Substitutions in a minibinder against proteasome subunit beta

Target, proteasome subunit beta: MDDDFKSELKNSILKTGTTILGIVCKDGVVMAADRQVTAGNFVMSKTFKKVNQINDYLVVSWTGGVADAQRLSKLIAAELRLKELRSKSRPSVKQSANLVASLTYSQIRQPSMLPNIVGTLIGGFNEDGSAELYTIEPAGSIIRVEDYDANFGSGMPYVLGLLERQYKPGLSVKEGVELAQEALKASTQRDVGSGYGIDVFTITKEGIKKVVEQEIQPTYKDKEK

Starting minibinder: DEEKERKKSIKQWNKFKKESAKYAKDKGFKLKDLLNKKKLKELKKKVKKIAKKYGFEKFLYNKDYSEDQQLQITANLFVKFRRYLKRGKLNELQ

The two are predicted to dock like this:
Amino acid sequence: MDDDFKSELKNSILKTGTTILGIVCKDGVVMAADRQVTAGNFVMSKTFKKVNQINDYLVVSWTGGVADAQRLSKLIAAELRLKELRSKSRPSVKQSANLVASLTYSQIRQPSMLPNIVGTLIGGFNEDGSAELYTIEPAGSIIRVEDYDANFGSGMPYVLGLLERQYKPGLSVKEGVELAQEALKASTQRDVGSGYGIDVFTITKEGIKKVVEQEIQPTYKDKEK
Amino acid sequence: DEEKERKKSIKQWNKFKKESAKYAKDKGFKLKDLLNKKKLKELKKKVKKIAKKYGFEKFLYNKDYSEDQQLQITANLFVKFRRYLKRGKLNELQ
């Protein structure tokens, strides 16, 4: 075993961010994340919810600062509701993704925003029951995800490495949940910026459900007291 | 108007992605090189320059970000663009 690689991993500069992923399955979409929020090397929250259900049909993931993520989520929900009222029809996942991309584009031009907000993942289902996953880039483009993706979090290289090896087209949502858990475990073991729990959401024609809510806490024995 | 500006931004972003990914590929930059601080700094220097060329330096490499944050951004861009090129998605954005 190469101890130099293990040492390089521990000393890696990839310390900031979060692990958020999405997996496209034959019968839905899986979105998952850890709960840790960091600022530099400092852990600011162990319970932050990075995958936010916006409404009955849409879920958005964030890697930005807590205040910006909450503000943007509320803005998106309001704008989608207004769009629905004006058009008298529910927006599609694609239409919703375009709205998020537009809002993200205008917001990231502000000098105080952190760069990790630019890697947004959006999952949802359409009125016909089809589920879709989109990634949003800083320039305002949306990209439909056909297999899997992760946003611009520090855990992204670990998650993508595992998914490149283990993802197979046509997997079920049940299998996707298992794969997401394995990917997040791999990330939390190697990324100081990720940890303290796992949230997994499924997005199917039956709706949006949080199917895994797992807290990761170290167990230790206090032998000096 | 607003749609024209967004289309222009997307076109420039695609050029940025393509040029950055080509540079990394031509240099033989590998996923394991993300753990090598010297190699990652070299990649950042070039990607930042390309970002400036296409108008994305201000967001991606904001002056208020530390060097470690800028290296983290570079690493994440490389992984995304490398995966993107491997799967052929770059050509679909043209």

All structures and outcomes below are predictions from a structural model and have not been verified by measurement.

1. The first trial was E2R/I10Q/L71M. In the binder's first helix, Glu2 had no stable contact and Ile10 lay against target Ala139, Gly140 and Ser141; Leu71 grazed target Ile13. The calculation disfavored the combination. Gln10 hydrogen-bonded to target Glu137 and Ser141, the other new residues contributed little contact, and the binder shifted. Losing nonpolar packing at position 10 may have outweighed the new bonds.

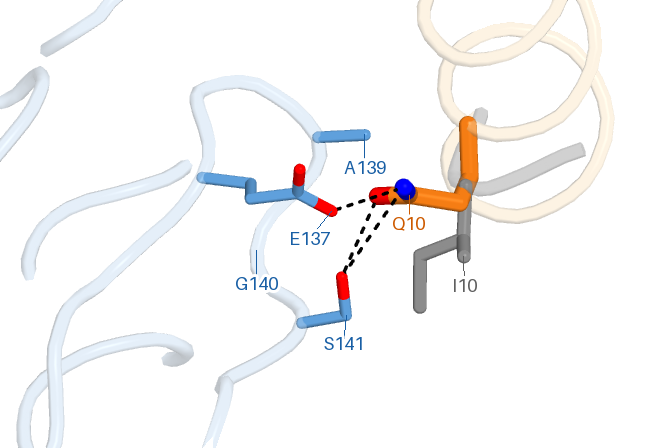
I10Q with target Glu137, Ala139, Gly140 and Ser141; in the close-ups, old side chains are gray, new ones orange and target residues blue. Each close-up shows one of several predicted models, with close polar atoms joined by dashes; the text goes by what most predictions agree on, which may be fewer bonds.

2. G55K replaced a loop glycine that had no lasting target contact. Predicted affinity was essentially unchanged, and the parent sequence stayed. Although the binder moved, Lys55 only brushed target Arg109.

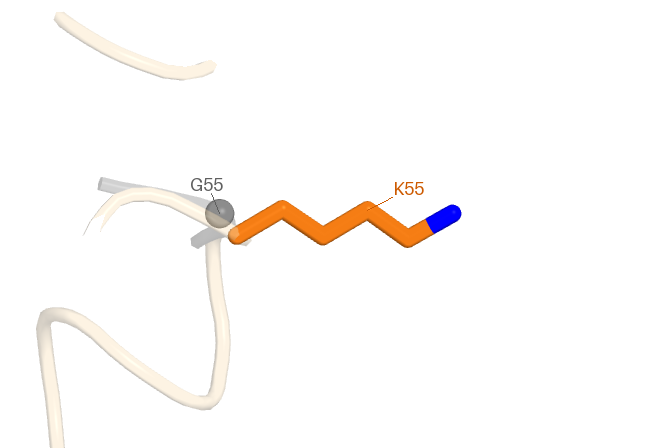
G55K, with no target residue near enough to be drawn.

3. In R6V/L35Q/R83E, binder Arg6 had hydrogen-bonded to the backbone of target Gly140, and Leu35 had made only glancing contacts. Arg83, in the fifth helix, had paired with target Asp147 and rested on Tyr148 and Leu160. Predicted affinity decreased. In a shifted complex, Val6 lay on target Tyr105 without the backbone bond, Gln35 grazed Tyr158, and Glu83 bonded to Tyr148 but approached Glu164. Repulsion between these glutamates plausibly contributed.

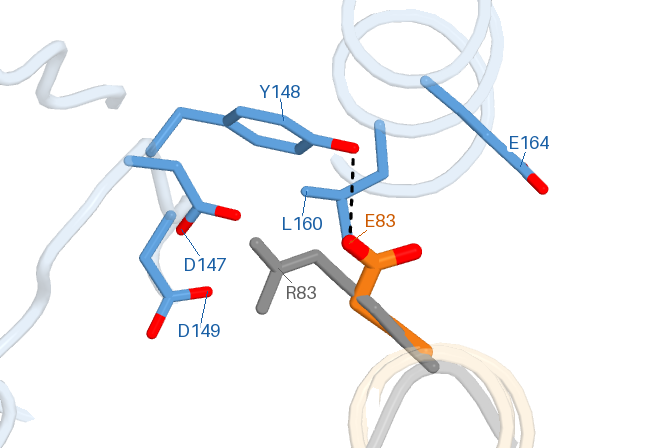
R83E with target Asp147, Tyr148, Asp149, Leu160 and Glu164.

4. L77I altered a fifth-helix residue with no persistent target contact. The calculation showed no clear preference, so the parent sequence was retained. Ile77 likewise made no contact, consistent with a neutral exchange of similar side chains.

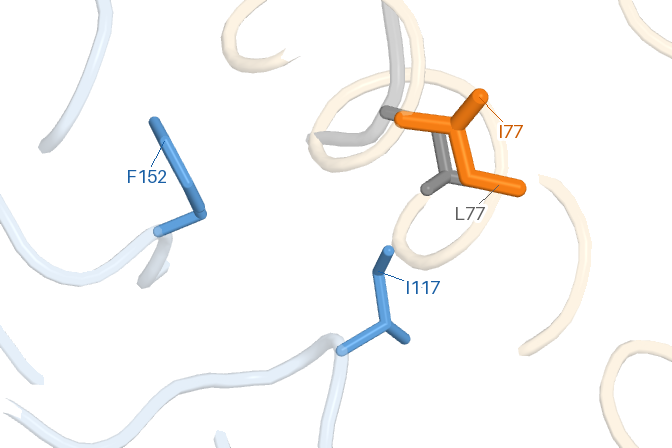
L77I with target Ile117 and Phe152.

5. E2I/F59M/N62D involved the binder's unengaged Glu2, its fourth-helix Phe59, which lay on target Ile108 and Arg109, and loop residue Asn62, which skimmed target Pro111. The result was a predicted gain, and this became the parent sequence. The binder repositioned, with Ile2 against target Tyr105 and Ser106, Met59 against Asn116 and Pro138, and Asp62 in a salt bridge with Lys10. Both nonpolar packing and charge pairing could have helped, but their shares were not separated.

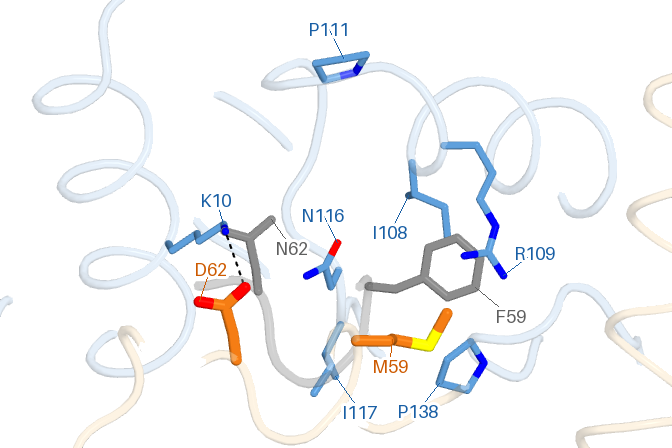
F59M/N62D with target Lys10, Ile108, Arg109, Pro111, Asn116 and Pro138.

6. Next came M59S/N76M/L77G. Binder Met59 touched target Asn116 and Pro138, Asn76 and Leu77 both met target Phe152, and Asn76 also touched Met156 and bonded to the Gly153 backbone. The set was disfavored by the calculation. Met76 retained packing but lost that bond, while Ser59 and Gly77 scarcely reached the target. Smaller side chains probably buried less surface, and glycine may have destabilized the helix.

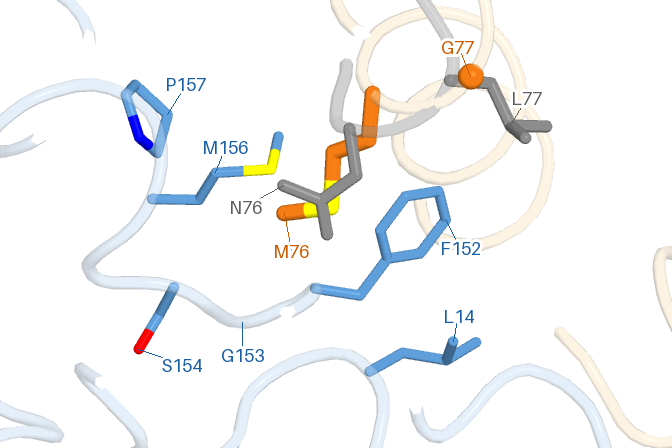
N76M/L77G with target Phe152, Gly153, Met156 and Pro157.

7. R83H replaced an arginine that now formed salt bridges with target Asp147 and Asp149 and contacted Tyr148. Predicted affinity increased, and the substitution was carried forward. His83 kept the hydrogen bond to the backbone of target Tyr148 and packed against that residue and Leu160. A compact ring apparently suited the site well enough to make the salt bridges dispensable.

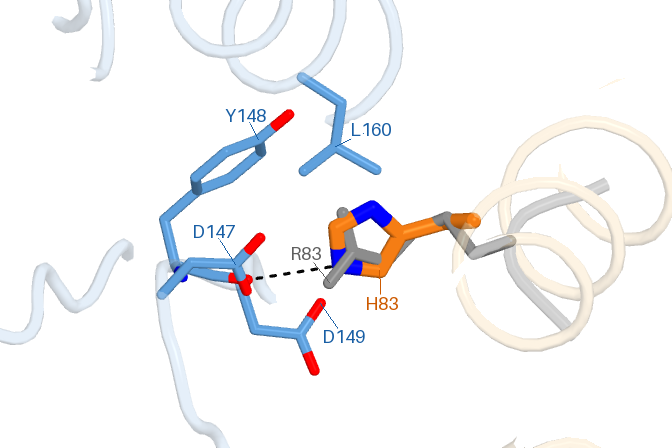
R83H with target Asp147, Tyr148, Asp149 and Leu160.

8. Before E3V/R6K/N76Q, binder Glu3 hydrogen-bonded to target Ser102, and Arg6 lay along Ala101, Ser102 and Tyr105 while bonding to the Gly140 backbone. Binder Asn76 contacted target Phe152, Gly153 and Met156. A large predicted loss followed. The binder shifted, Val3 lost contact, Lys6 bonded to target Ser102 instead of Gly140, and Gln76 lay on Val118 and Met156 without its predecessor's backbone bond. The disrupted hydrogen bonds may together explain the loss.

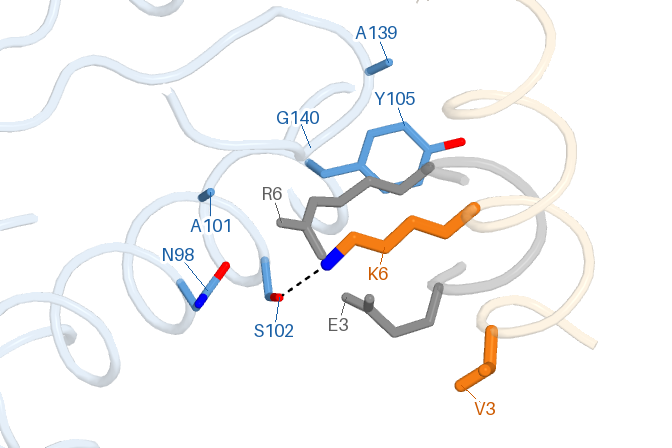
E3V/R6K with target Ala101, Ser102, Tyr105 and Gly140.

9. W13Y changed a first-helix tryptophan that covered target Glu137, Pro138 and Ala139 and hydrogen-bonded to Glu137. The calculation disfavored it. Tyr13 covered the same residues without the hydrogen bond, and as the binder moved, its Glu5 and Ser9 also lost bonds to the target. These losses may have outweighed new packing elsewhere.

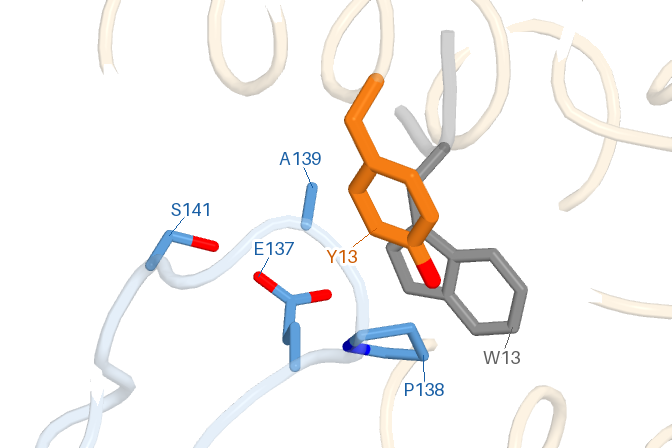
W13Y with target Glu137, Pro138, Ala139 and Ser141.

10. R6S addressed binder Arg6 alone, which spanned target Ala101, Ser102 and Tyr105 and bonded to the Gly140 backbone. Predicted affinity fell. Ser6 touched only target Tyr105, and neighboring binder residues lost contacts too. Serine was probably too short to bridge the target's helix and loop.

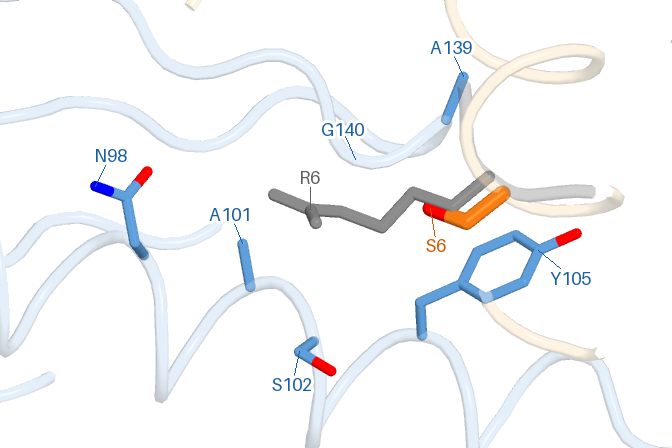
R6S with target Ala101, Ser102, Tyr105 and Gly140.

11. In W13Y/K17R/L93N, binder Trp13 had covered target Glu137 through Ala139, Lys17 had formed a salt bridge with Glu137, and Leu93, near the binder's end, had no stable contact. The combination was favored by the calculation and became the parent sequence. In a shifted complex, Tyr13 kept the packing without tryptophan's hydrogen bond, Arg17 kept the salt bridge, and Asn93 remained free. Since W13Y alone had been disfavored, the gain seemed to require one or both accompanying substitutions. Arginine may have paired better with the carboxylate, though the contacts did not establish this.

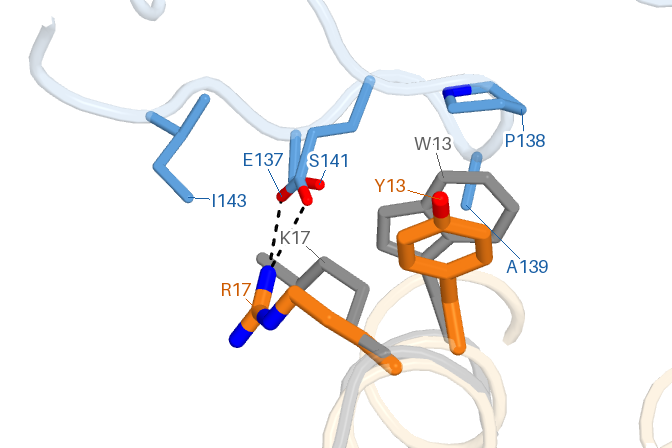
W13Y/K17R with target Glu137, Pro138, Ala139 and Ile143, the old binder superimposed on the new pose.

12. R82K exchanged a fifth-helix arginine that paired with target Asp147 and both packed against and hydrogen-bonded to Tyr148. Predicted affinity decreased sharply. Despite its equal charge, Lys82 held no stable contact, suggesting that the site depended on the reach and flat, hydrogen-bonding guanidinium group of arginine.

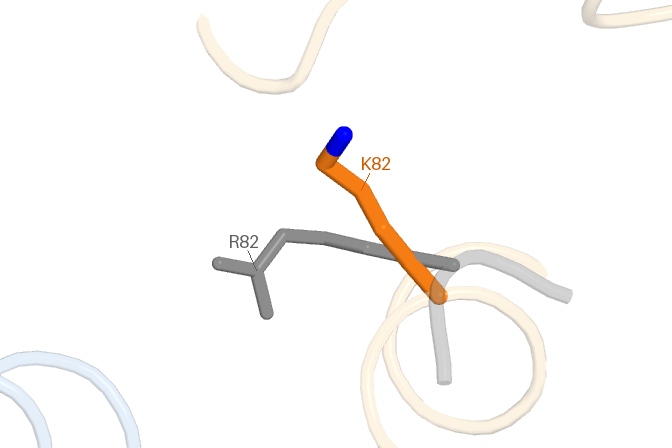
R82K, the old binder superimposed on the new pose, with no target residue close enough to show.

13. I10V shortened the binder side chain lying on target Ala139, Gly140 and Ser141. The outcome was a predicted loss. Val10 no longer reached target Gly140, so isoleucine's extra carbon probably helped it fit against this loop.

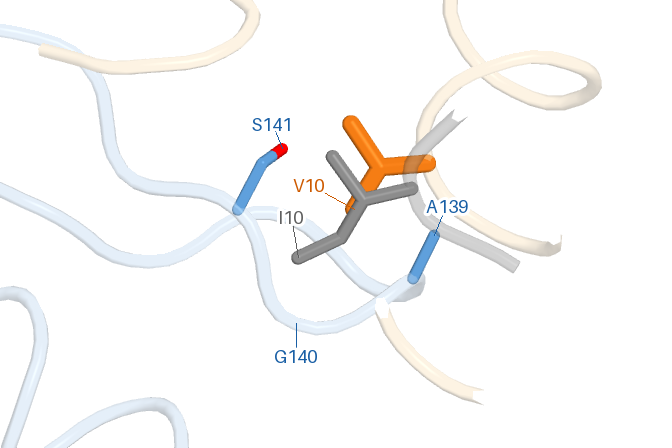
I10V with target Ala139, Gly140 and Ser141.

14. R6H/Y65R/D68Y was tried next. Binder Arg6 contacted target Ser102, Tyr105 and the Gly140 backbone, loop residue Tyr65 lightly touched Ser112, Leu114 and Pro115, and Asp68 was unengaged. The calculation strongly disfavored the set. Yet His6 bonded to the backbone of target Ala139 and Gly140, and Arg65 to that of Pro111, while Tyr68 stayed free. Binder Ile2 and Glu3 lost contacts, but the interface changes did not readily explain so large a decline.

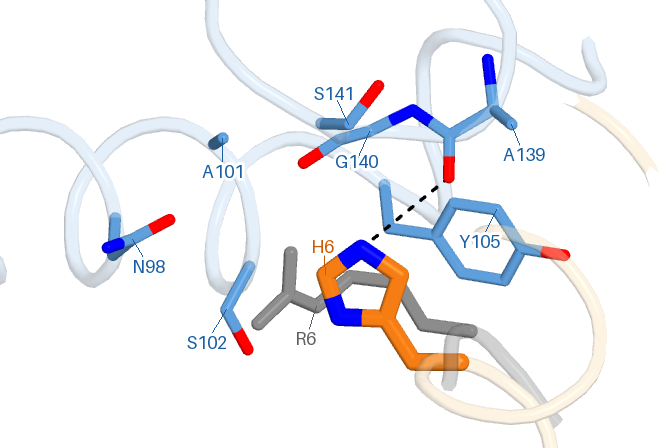
R6H with target Ser102, Tyr105, Ala139 and Gly140.

15. M59I replaced a methionine that now packed only against target Pro138. Predicted affinity rose, and the substitution was kept. Ile59 nestled against target Arg109, Gln110, Pro111 and Leu114. Its branched, less flexible side chain probably fitted this loop better than methionine's.

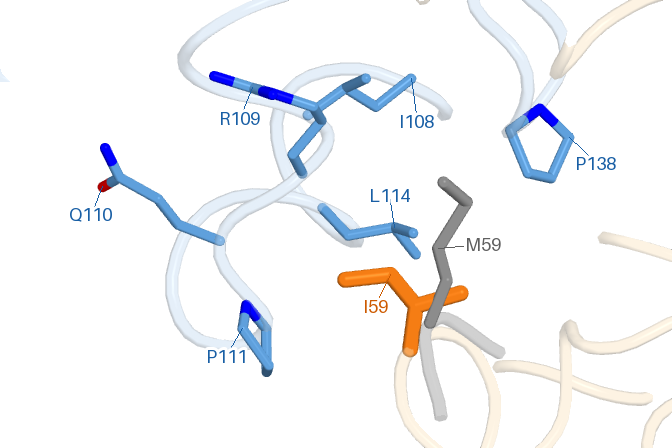
M59I with target Arg109, Gln110, Pro111, Leu114 and Pro138.

16. Y65L replaced a tyrosine that by now lay on target Pro111 and Pro115 and hydrogen-bonded to the Pro111 backbone. This brought a large predicted loss. Leu65 had no lasting contact, and binder Ile59 and Asp62 also lost touch with target Pro111. Aromatic rings pack well against proline, and tyrosine's ring and hydrogen bond may have secured this whole patch.

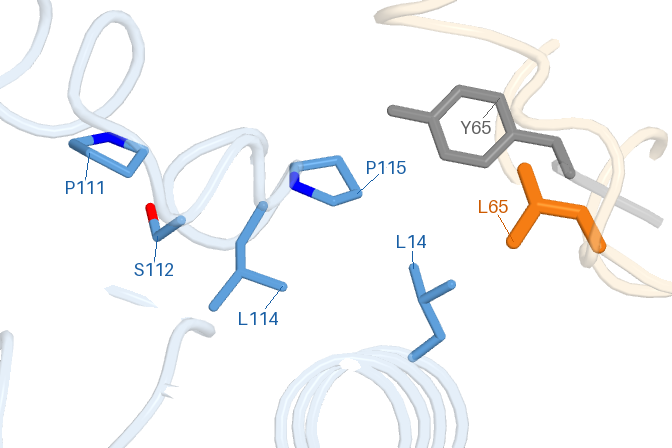
Y65L with target Pro111, Ser112, Leu114 and Pro115.

The best design came from trial 15 and carried E2I/W13Y/K17R/F59I/N62D/R83H/L93N relative to the start. It was strongly favored over the starting design by the calculation, and its interface was predicted with confidence.

Final minibinder: DIEKERKKSIKQYNKFRKESAKYAKDKGFKLKDLLNKKKLKELKKKVKKIAKKYGFEKILYDKDYSEDQQLQITANLFVKFRHYLKRGKLNENQ

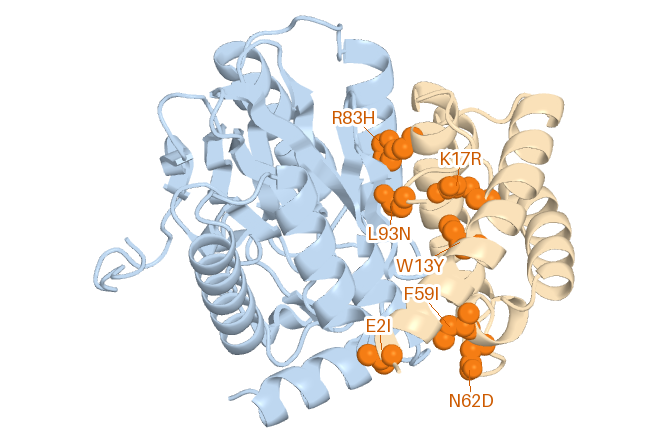
The final complex, with the target pale blue, the binder pale orange and side chains differing from the start as orange spheres.

In the binder's first helix, the predictions favored arginine at position 6, reaching from target Tyr105 to the Gly140 backbone, and isoleucine at 10 against Ala139 through Ser141. An aromatic residue at 13 and a cation at 17 engaged target Glu137, although Tyr13 was favored only alongside Arg17 and Asn93. The proline-containing target loop from Gln110 to Pro115 was best served by branched, nonpolar Ile59 and by Tyr65, with its ring and hydrogen bond. Around target Asp147 through Asp149, the predictions favored arginine at binder position 82 and histidine at 83. Binder Ile2 and Asp62 were supported only as part of a combination.

The calculation argued against shortening binder residue 6 or 10, placing lysine at 82 or placing leucine at 65. Less certainly, since they were tried only in combination, glutamate at 83 and replacements for Asn76 appeared best avoided. Preserving charge or hydrophobicity alone did not preserve predicted affinity; reach, shape and hydrogen bonding also seemed to matter.